# Side-chain changes in a nanobody against ferredoxin:thioredoxin reductase

The starting design is a nanobody (VHH) modelled against ferredoxin:thioredoxin reductase from Alkalispirochaeta. All structures and binding outcomes here come from computation, not experiment.

Target sequence: MKKRSLEETRRFIEQAARHYGWVPVQDQEFHDQIARGLTENVNRYGYYLCPCRDGEGLRQEDRDIICPCRYAAPDIDDHGQCFCGLFLSPGKAREGSPVSQIPERRPQNY

Starting design: EVQLVESGGGVVQPGGSLRLSCVASRIDLSYFRTAWYRQTPGNQRDWLATINPRGFTNYADSVKGRFTVSRDNAKNTVYLQMNSLRPEDTALYYCRDSSRPYWGQGTLVTVSS

Computed backbone of the complex, before any changes:
């Protein structure tokens, strides 16, 4: 299987954000943290498994937490950011406020 | 191969404290959620605490206020500070990073009077 680079992951993040009308988090160090976790996961599992949640390493079991996860849109609507903090609403991005801990929307009580 | 190694367990009196360590090799723990679990014989592993890449933490109700998870990125180590220990905290303690469904050997904590 073709190994994915960090740069390919950065491009994926930008493309996903553009597609949904979101803005990638502007803290570059944090952006790179999440991007590196995503890169390791796509190379291990074949999909961008969320590095902030426990996955099973099986695509069928992990479908709701493949980035962008099932919960990102409602979390961004409610809080201005997704759970991991990678994607922001345009309003939160303009504000420049740092990401915060938000409630876990996934049923597994994280 | 990625490896997480738990240490710091021991025998302690009720009300005592211990600090557990989870040291990783061939993975950077700052990129992934790391969680602590414990297990008693005949039972499933119980989740205790998490730290995510951003440094946000969360705790099970049974340990909230007594246990604190932290990470030292320079040492690639996640810690579990356990205070006000009780006999029911006696268990084998494990750490797990979010990218792998693997368990280490664990570190034994015994709280006895």

Numbering is sequential along each chain and follows no antibody scheme. The binder's CDR1 lies along the target helix carrying Q33, R36, G37 and E40 and reaches the target loop around P51 and D54. CDR2 covers target F30, I34 and the stretch from V99 to Q101, while CDR3 meets target Y45, D54 and G55. Each variant is made from the current lead, initially the starting design, and compared with it.

## 1. Y31->G and R54->N

When Y31->G and R54->N are applied, binding is predicted to weaken sharply. In the lead, binder Y31 (CDR1) rests against target Q33 and R36, and binder R54 (CDR2) forms a salt bridge with target D27. The variant has no reliable modelled position, and this pair alone cannot show which change matters.

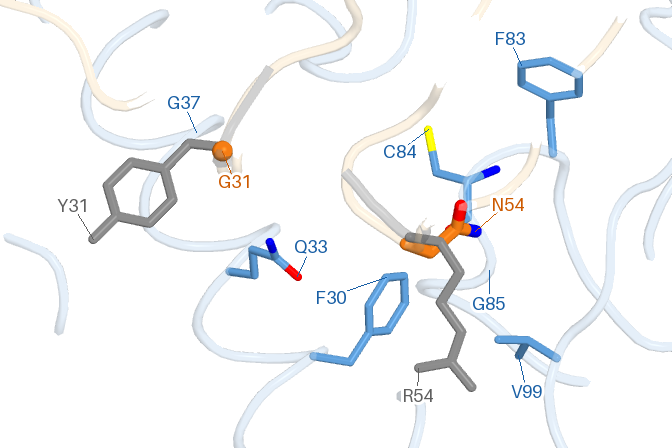
Changes Y31->G and R54->N near target F30, Q33, G37 and V99, with old side chains gray, new ones orange and target residues blue. Dashes in these pictures mark polar contacts in a single prediction; the text counts only contacts that most of the models share.

## 2. R33->P and P53->V

After R33->P and P53->V, the binder is expected to hold the target far more loosely than the current lead does. Binder R33 (CDR1) makes a backbone-to-backbone hydrogen bond with target P51, and binder P53 (CDR2) lies against target I34 and C52. Proline lacks a backbone NH and could disrupt that bond, but the variant's placement is uncertain and neither change is isolated.

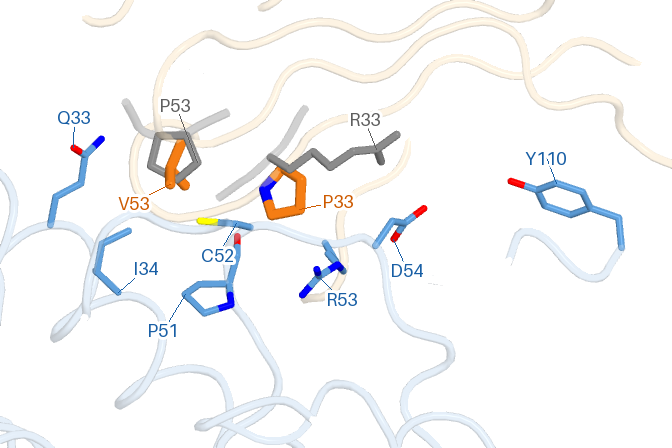
Changes R33->P and P53->V beside target I34, P51, C52 and D54.

## 3. Y31->G

Y31->G alone likely makes a much looser binder, with no dependable docking arrangement. Glycine removes the ring that covers target Q33 and R36 and adds flexibility to CDR1. This change could by itself account for variant 1, leaving the effect of R54->N unknown.

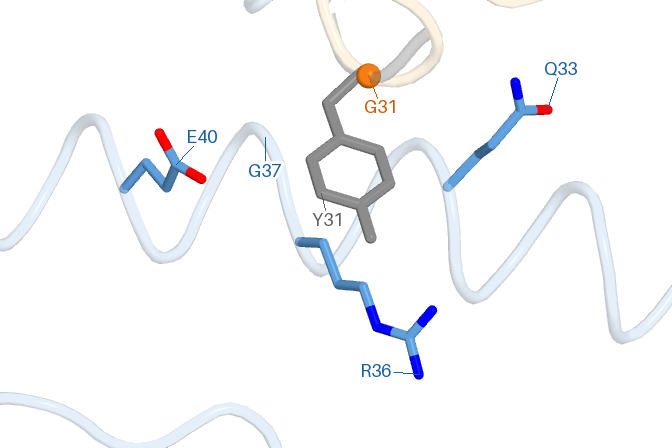
Change Y31->G laid onto the lead's pose, near target Q33, R36, G37 and E40.

## 4. Y31->R

With Y31->R, predicted binding again weakens greatly, and the complex is poorly defined. Arginine restores bulk but would bring positive charge near target R36. Together with the glycine result, this suggests that the helix surface suits a large, uncharged side chain.

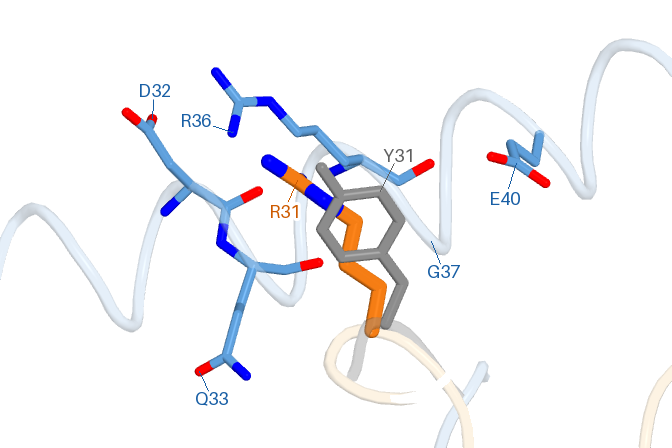
Change Y31->R laid onto the lead's pose, near target D32, Q33, R36 and E40.

## 5. R33->Y

After R33->Y, the modelled hold is looser, though the decline is milder than in the preceding variants. Binder R33 runs along target C52, R53 and Y110 and pairs with target D54. A rigid ring may follow this loop less well than a flexible chain, although no trustworthy structure confirms this.

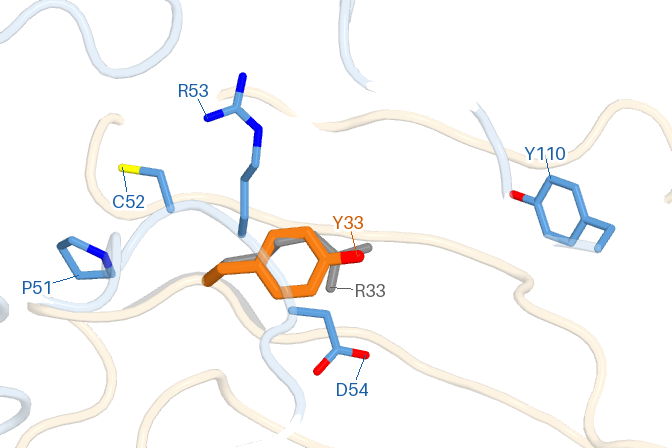
Change R33->Y beside target P51, C52, R53, D54 and Y110.

## 6. F32->K and R54->K

F32->K with R54->K likely gives a far looser binder, whose orientation is unresolved. Binder F32 (CDR1) sits against target G37, E40 and P51. Lysine there trades a flat nonpolar face for a charge, whereas R54->K keeps its charge. The first change is the more drastic, but their effects cannot be separated.

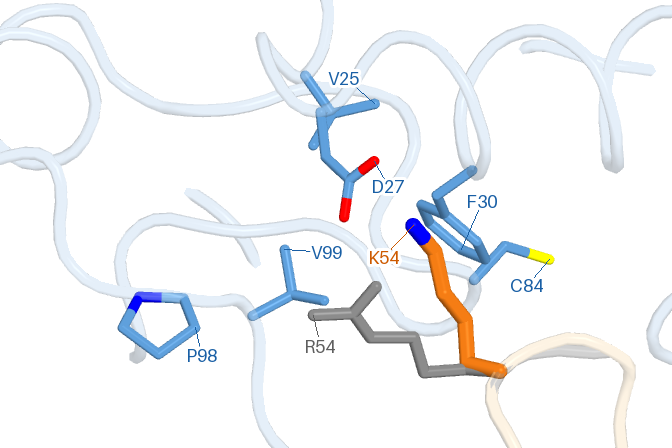
Change R54->K laid onto the lead's pose, near target D27, F30 and V99.

## 7. F56->M

When F56->M is applied, the hold on the target should weaken substantially. Binder F56 (CDR2) lies across target V99, S100 and Q101, and the methionine variant cannot be placed reliably. Both side chains are hydrophobic, so the ring's shape may be what this loop favors.

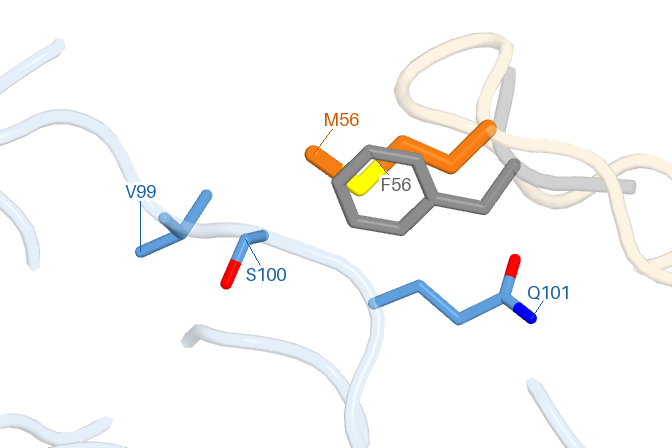
Change F56->M beside target V99, S100 and Q101.

## 8. R33->M and S99->A

After R33->M and S99->A, the binder is predicted to hold the target far more tightly. Binder M33 keeps the backbone bond to target P51 and lies along target C52, R53 and D54, giving up the D54 salt bridge and the Y110 contact. Methionine plausibly retains arginine's reach without placing positive charge beside target R53.

In CDR3, A99 only grazes the target, and the backbone hydrogen bond to target Y45 passes from S99 to S98, which also bonds to target N41. Binder R96 gains a salt bridge with target E56 and loses its bond to the target G55 backbone. Neither change can be credited alone, and both enter the current lead.

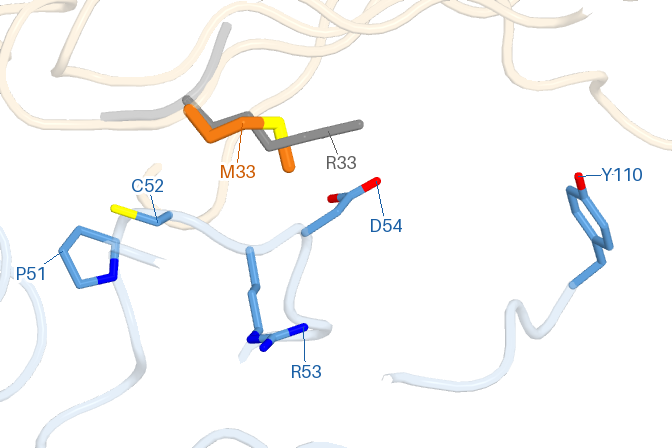
Change R33->M beside target P51, C52, R53, D54 and Y110.

## 9. F32->W

F32->W likely makes the binder much looser than the current lead, and no convincing complex emerges. Tryptophan preserves aromatic character but may be too large for the space that phenylalanine fills between target G37, E40 and P51.

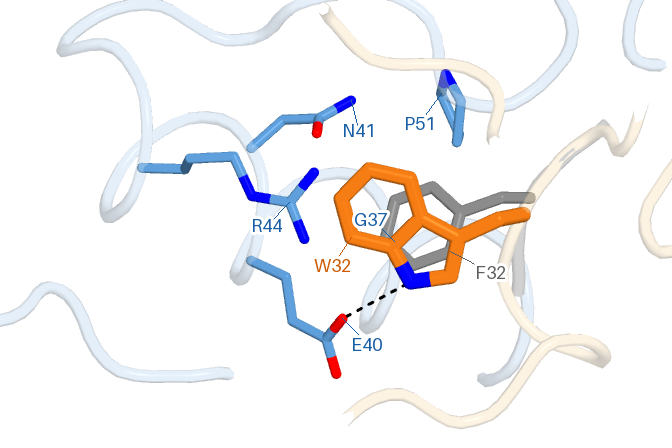
Change F32->W among target G37, E40, N41, R44 and P51.

## 10. R54->A

With R54->A, predicted binding strengthens. Binder A54 still touches target F30 but gives up the salt bridge to target D27 and the contact with target V99, while binder R96 regains its bond to the target G55 backbone. These contacts do not fully explain the gain; the salt bridge may not repay the cost of ordering and desolvating arginine. A54 joins the current lead.

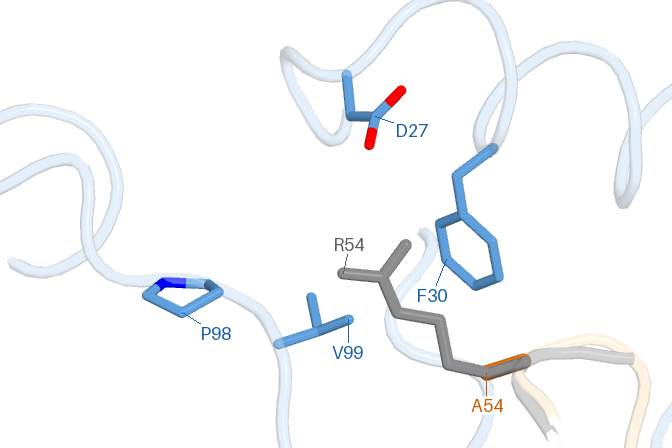
Change R54->A near target D27, F30, P98 and V99.

## 11. Y31->I and F32->H

After Y31->I and F32->H, the expected hold is far looser. Binder I31 touches target G37 and E40 as well as Q33 and R36, and binder D28 gains a salt bridge with target R36. Binder H32 hydrogen-bonds to target E40 but loses phenylalanine's packing against target G37 and P51. The added contacts apparently do not compensate for replacing the two original rings.

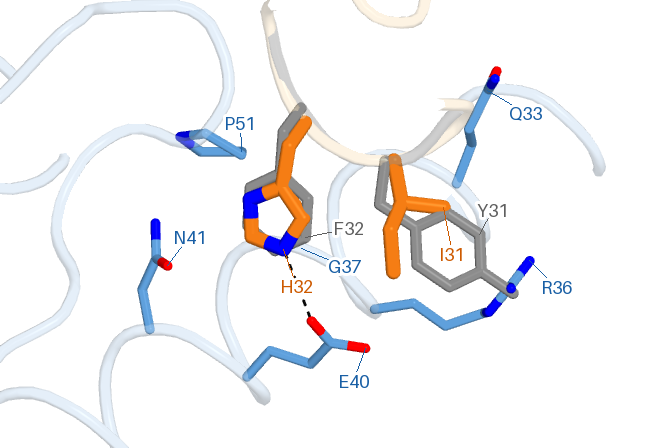
Changes Y31->I and F32->H near target Q33, R36, G37, E40 and P51.

## 12. F32->T and R96->K

F32->T with R96->K likely yields a much looser binder, and the modelled pose shifts. Binder T32 only brushes target R44 and P51. Binder K96 keeps the salt bridge to target D54 but loses arginine's links to target G55 and E56. CDR2 loses packing against target Q33, I34 and V99, and new contacts, including a salt bridge from binder D97 to target R44, seem insufficient to offset these losses.

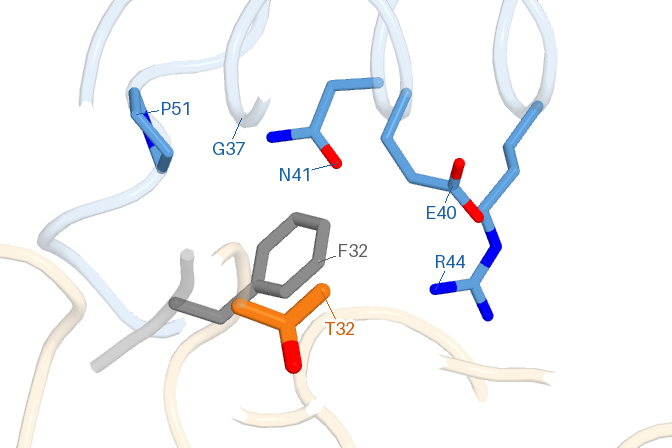
Change F32->T among target G37, E40, N41, R44 and P51.

## 13. Y31->K and F32->D

When Y31->K and F32->D are applied, binding should weaken markedly, and the geometry becomes uncertain. In the lead's arrangement, binder K31 would face target R36 and binder D32 would face target E40. Like-charge repulsion and lost ring packing are both plausible causes.

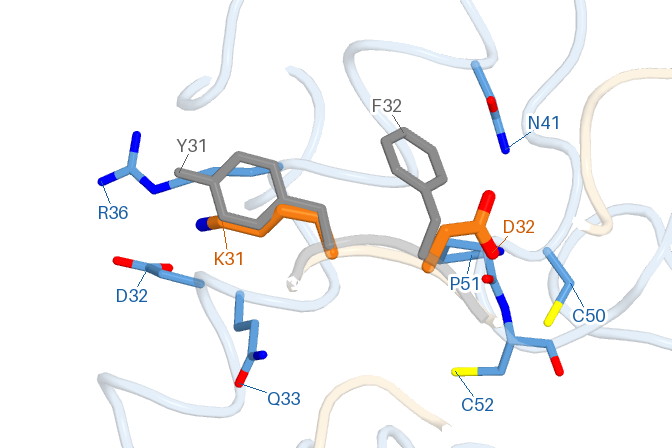
Changes Y31->K and F32->D laid onto the lead's pose, near target Q33, R36, N41 and P51.

## 14. F56->Y and R96->I

After F56->Y and R96->I, the binder is predicted to grip far more loosely, without a well-defined placement. Tyrosine adds a hydroxyl to the ring beside target S100 and Q101, while isoleucine removes the charge that pairs with target D54 and E56. The lost charge is a plausible cause, but tyrosine is not tested alone.

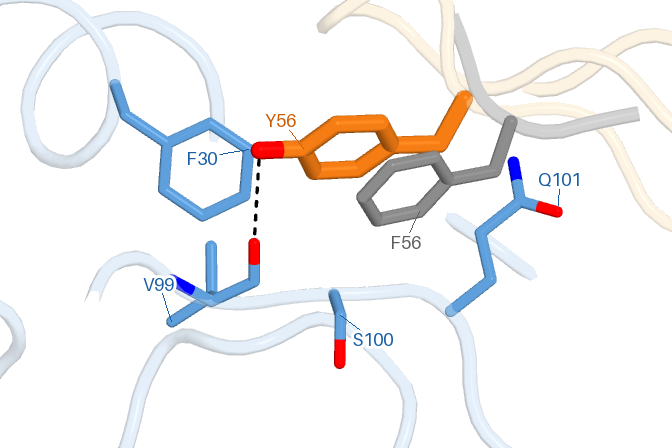
Change F56->Y near target F30, V99, S100 and Q101.

## 15. I27->V and R96->L

I27->V with R96->L likely makes a far looser binder, again without a credible docked structure. Binder I27 (CDR1) has only marginal contact with target E40 and R44, so suspicion falls on placing nonpolar leucine against the acidic target loop at D54 and E56.

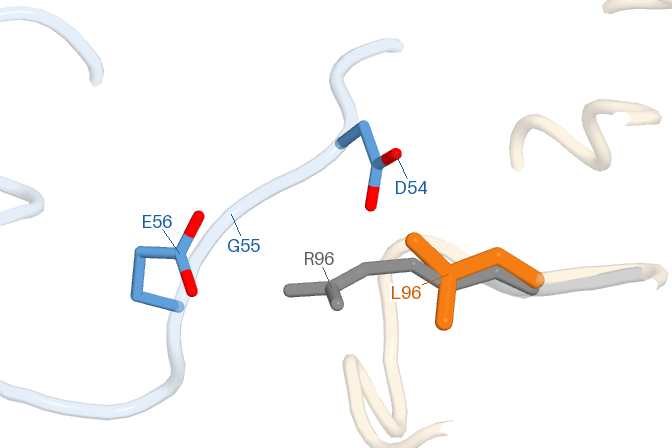
Change R96->L laid onto the lead's pose, beside target D54, G55 and E56.

## 16. F56->L and A99->P

With F56->L and A99->P, predicted binding falls steeply, and the binder's position is unclear. Leucine removes the ring beside target V99, S100 and Q101, as methionine does in variant 7. Proline may also distort CDR3 where binder A99 skims target R44 and Y45, so either change could contribute.

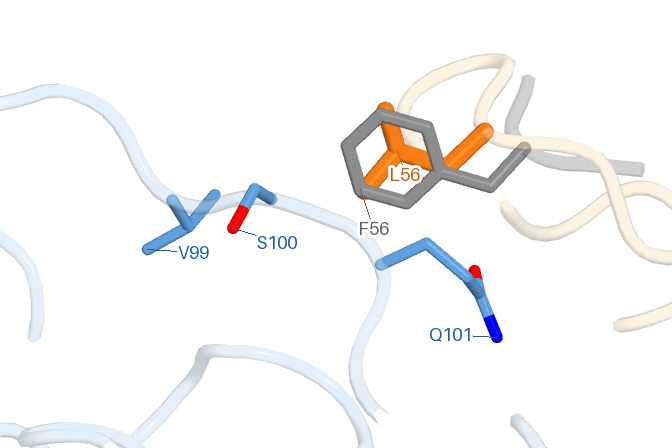
Change F56->L beside target V99, S100 and Q101.

## 17. N52->Q and P53->I

After N52->Q and P53->I, the binder is expected to hold the target more tightly than the current lead does. Binder N52 (CDR2) has no persistent target contact, whereas the longer Q52 rests against target C52 and hydrogen-bonds to its backbone. Binder I53 loses the backbone bond to target Q33 but adds target F30 and P51 to its packing against Q33, I34 and C52. The hydrogen bond to target Q101 passes from binder T57 to N58. Fuller coverage of this largely nonpolar patch may explain the joint gain, and both changes are kept.

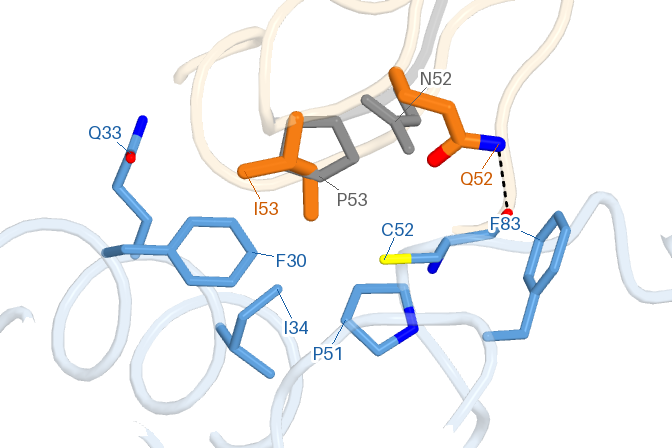
Changes N52->Q and P53->I among target F30, Q33, I34, P51 and C52.

## The resulting design and what the target favors

Variant 17 is the best design overall, carrying R33->M, N52->Q, P53->I, R54->A and S99->A. Its interface is modelled with confidence, and its predicted binding is far stronger than that of the starting design.

Final design: EVQLVESGGGVVQPGGSLRLSCVASRIDLSYFMTAWYRQTPGNQRDWLATIQIAGFTNYADSVKGRFTVSRDNAKNTVYLQMNSLRPEDTALYYCRDSARPYWGQGTLVTVSS

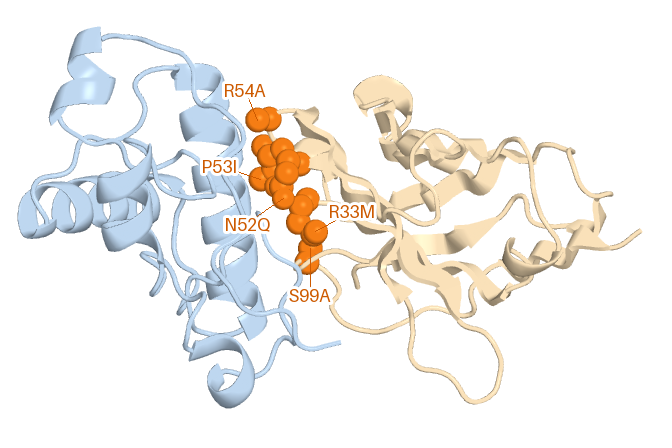
The whole final complex, with the target pale blue, the binder pale orange and side chains that differ from the start shown as orange spheres.

The predictions favor keeping binder Y31 and F32 against the target helix and F56 against target S100 and Q101. They also favor R96 facing target D54 and E56, although every replacement there comes with a second change. At the target loop from P51 to D54, the preferred arrangement is a flexible, uncharged M33 with its backbone bond intact, and Q52 reaching the target C52 backbone. Hydrophobic I53 and small A54 suit the patch around target F30, while S98 and A99 provide backbone bonds to target Y45. Support for M33, A99, Q52 and I53 comes only from paired changes.

The models argue against glycine or positive charge at binder position 31, a larger or polar side chain at 32, proline or tyrosine at 33, a non-aromatic chain at 56 and a nonpolar one at 96. Salt bridges are not automatically worth keeping, since predicted binding improves when the one to target D27 is removed.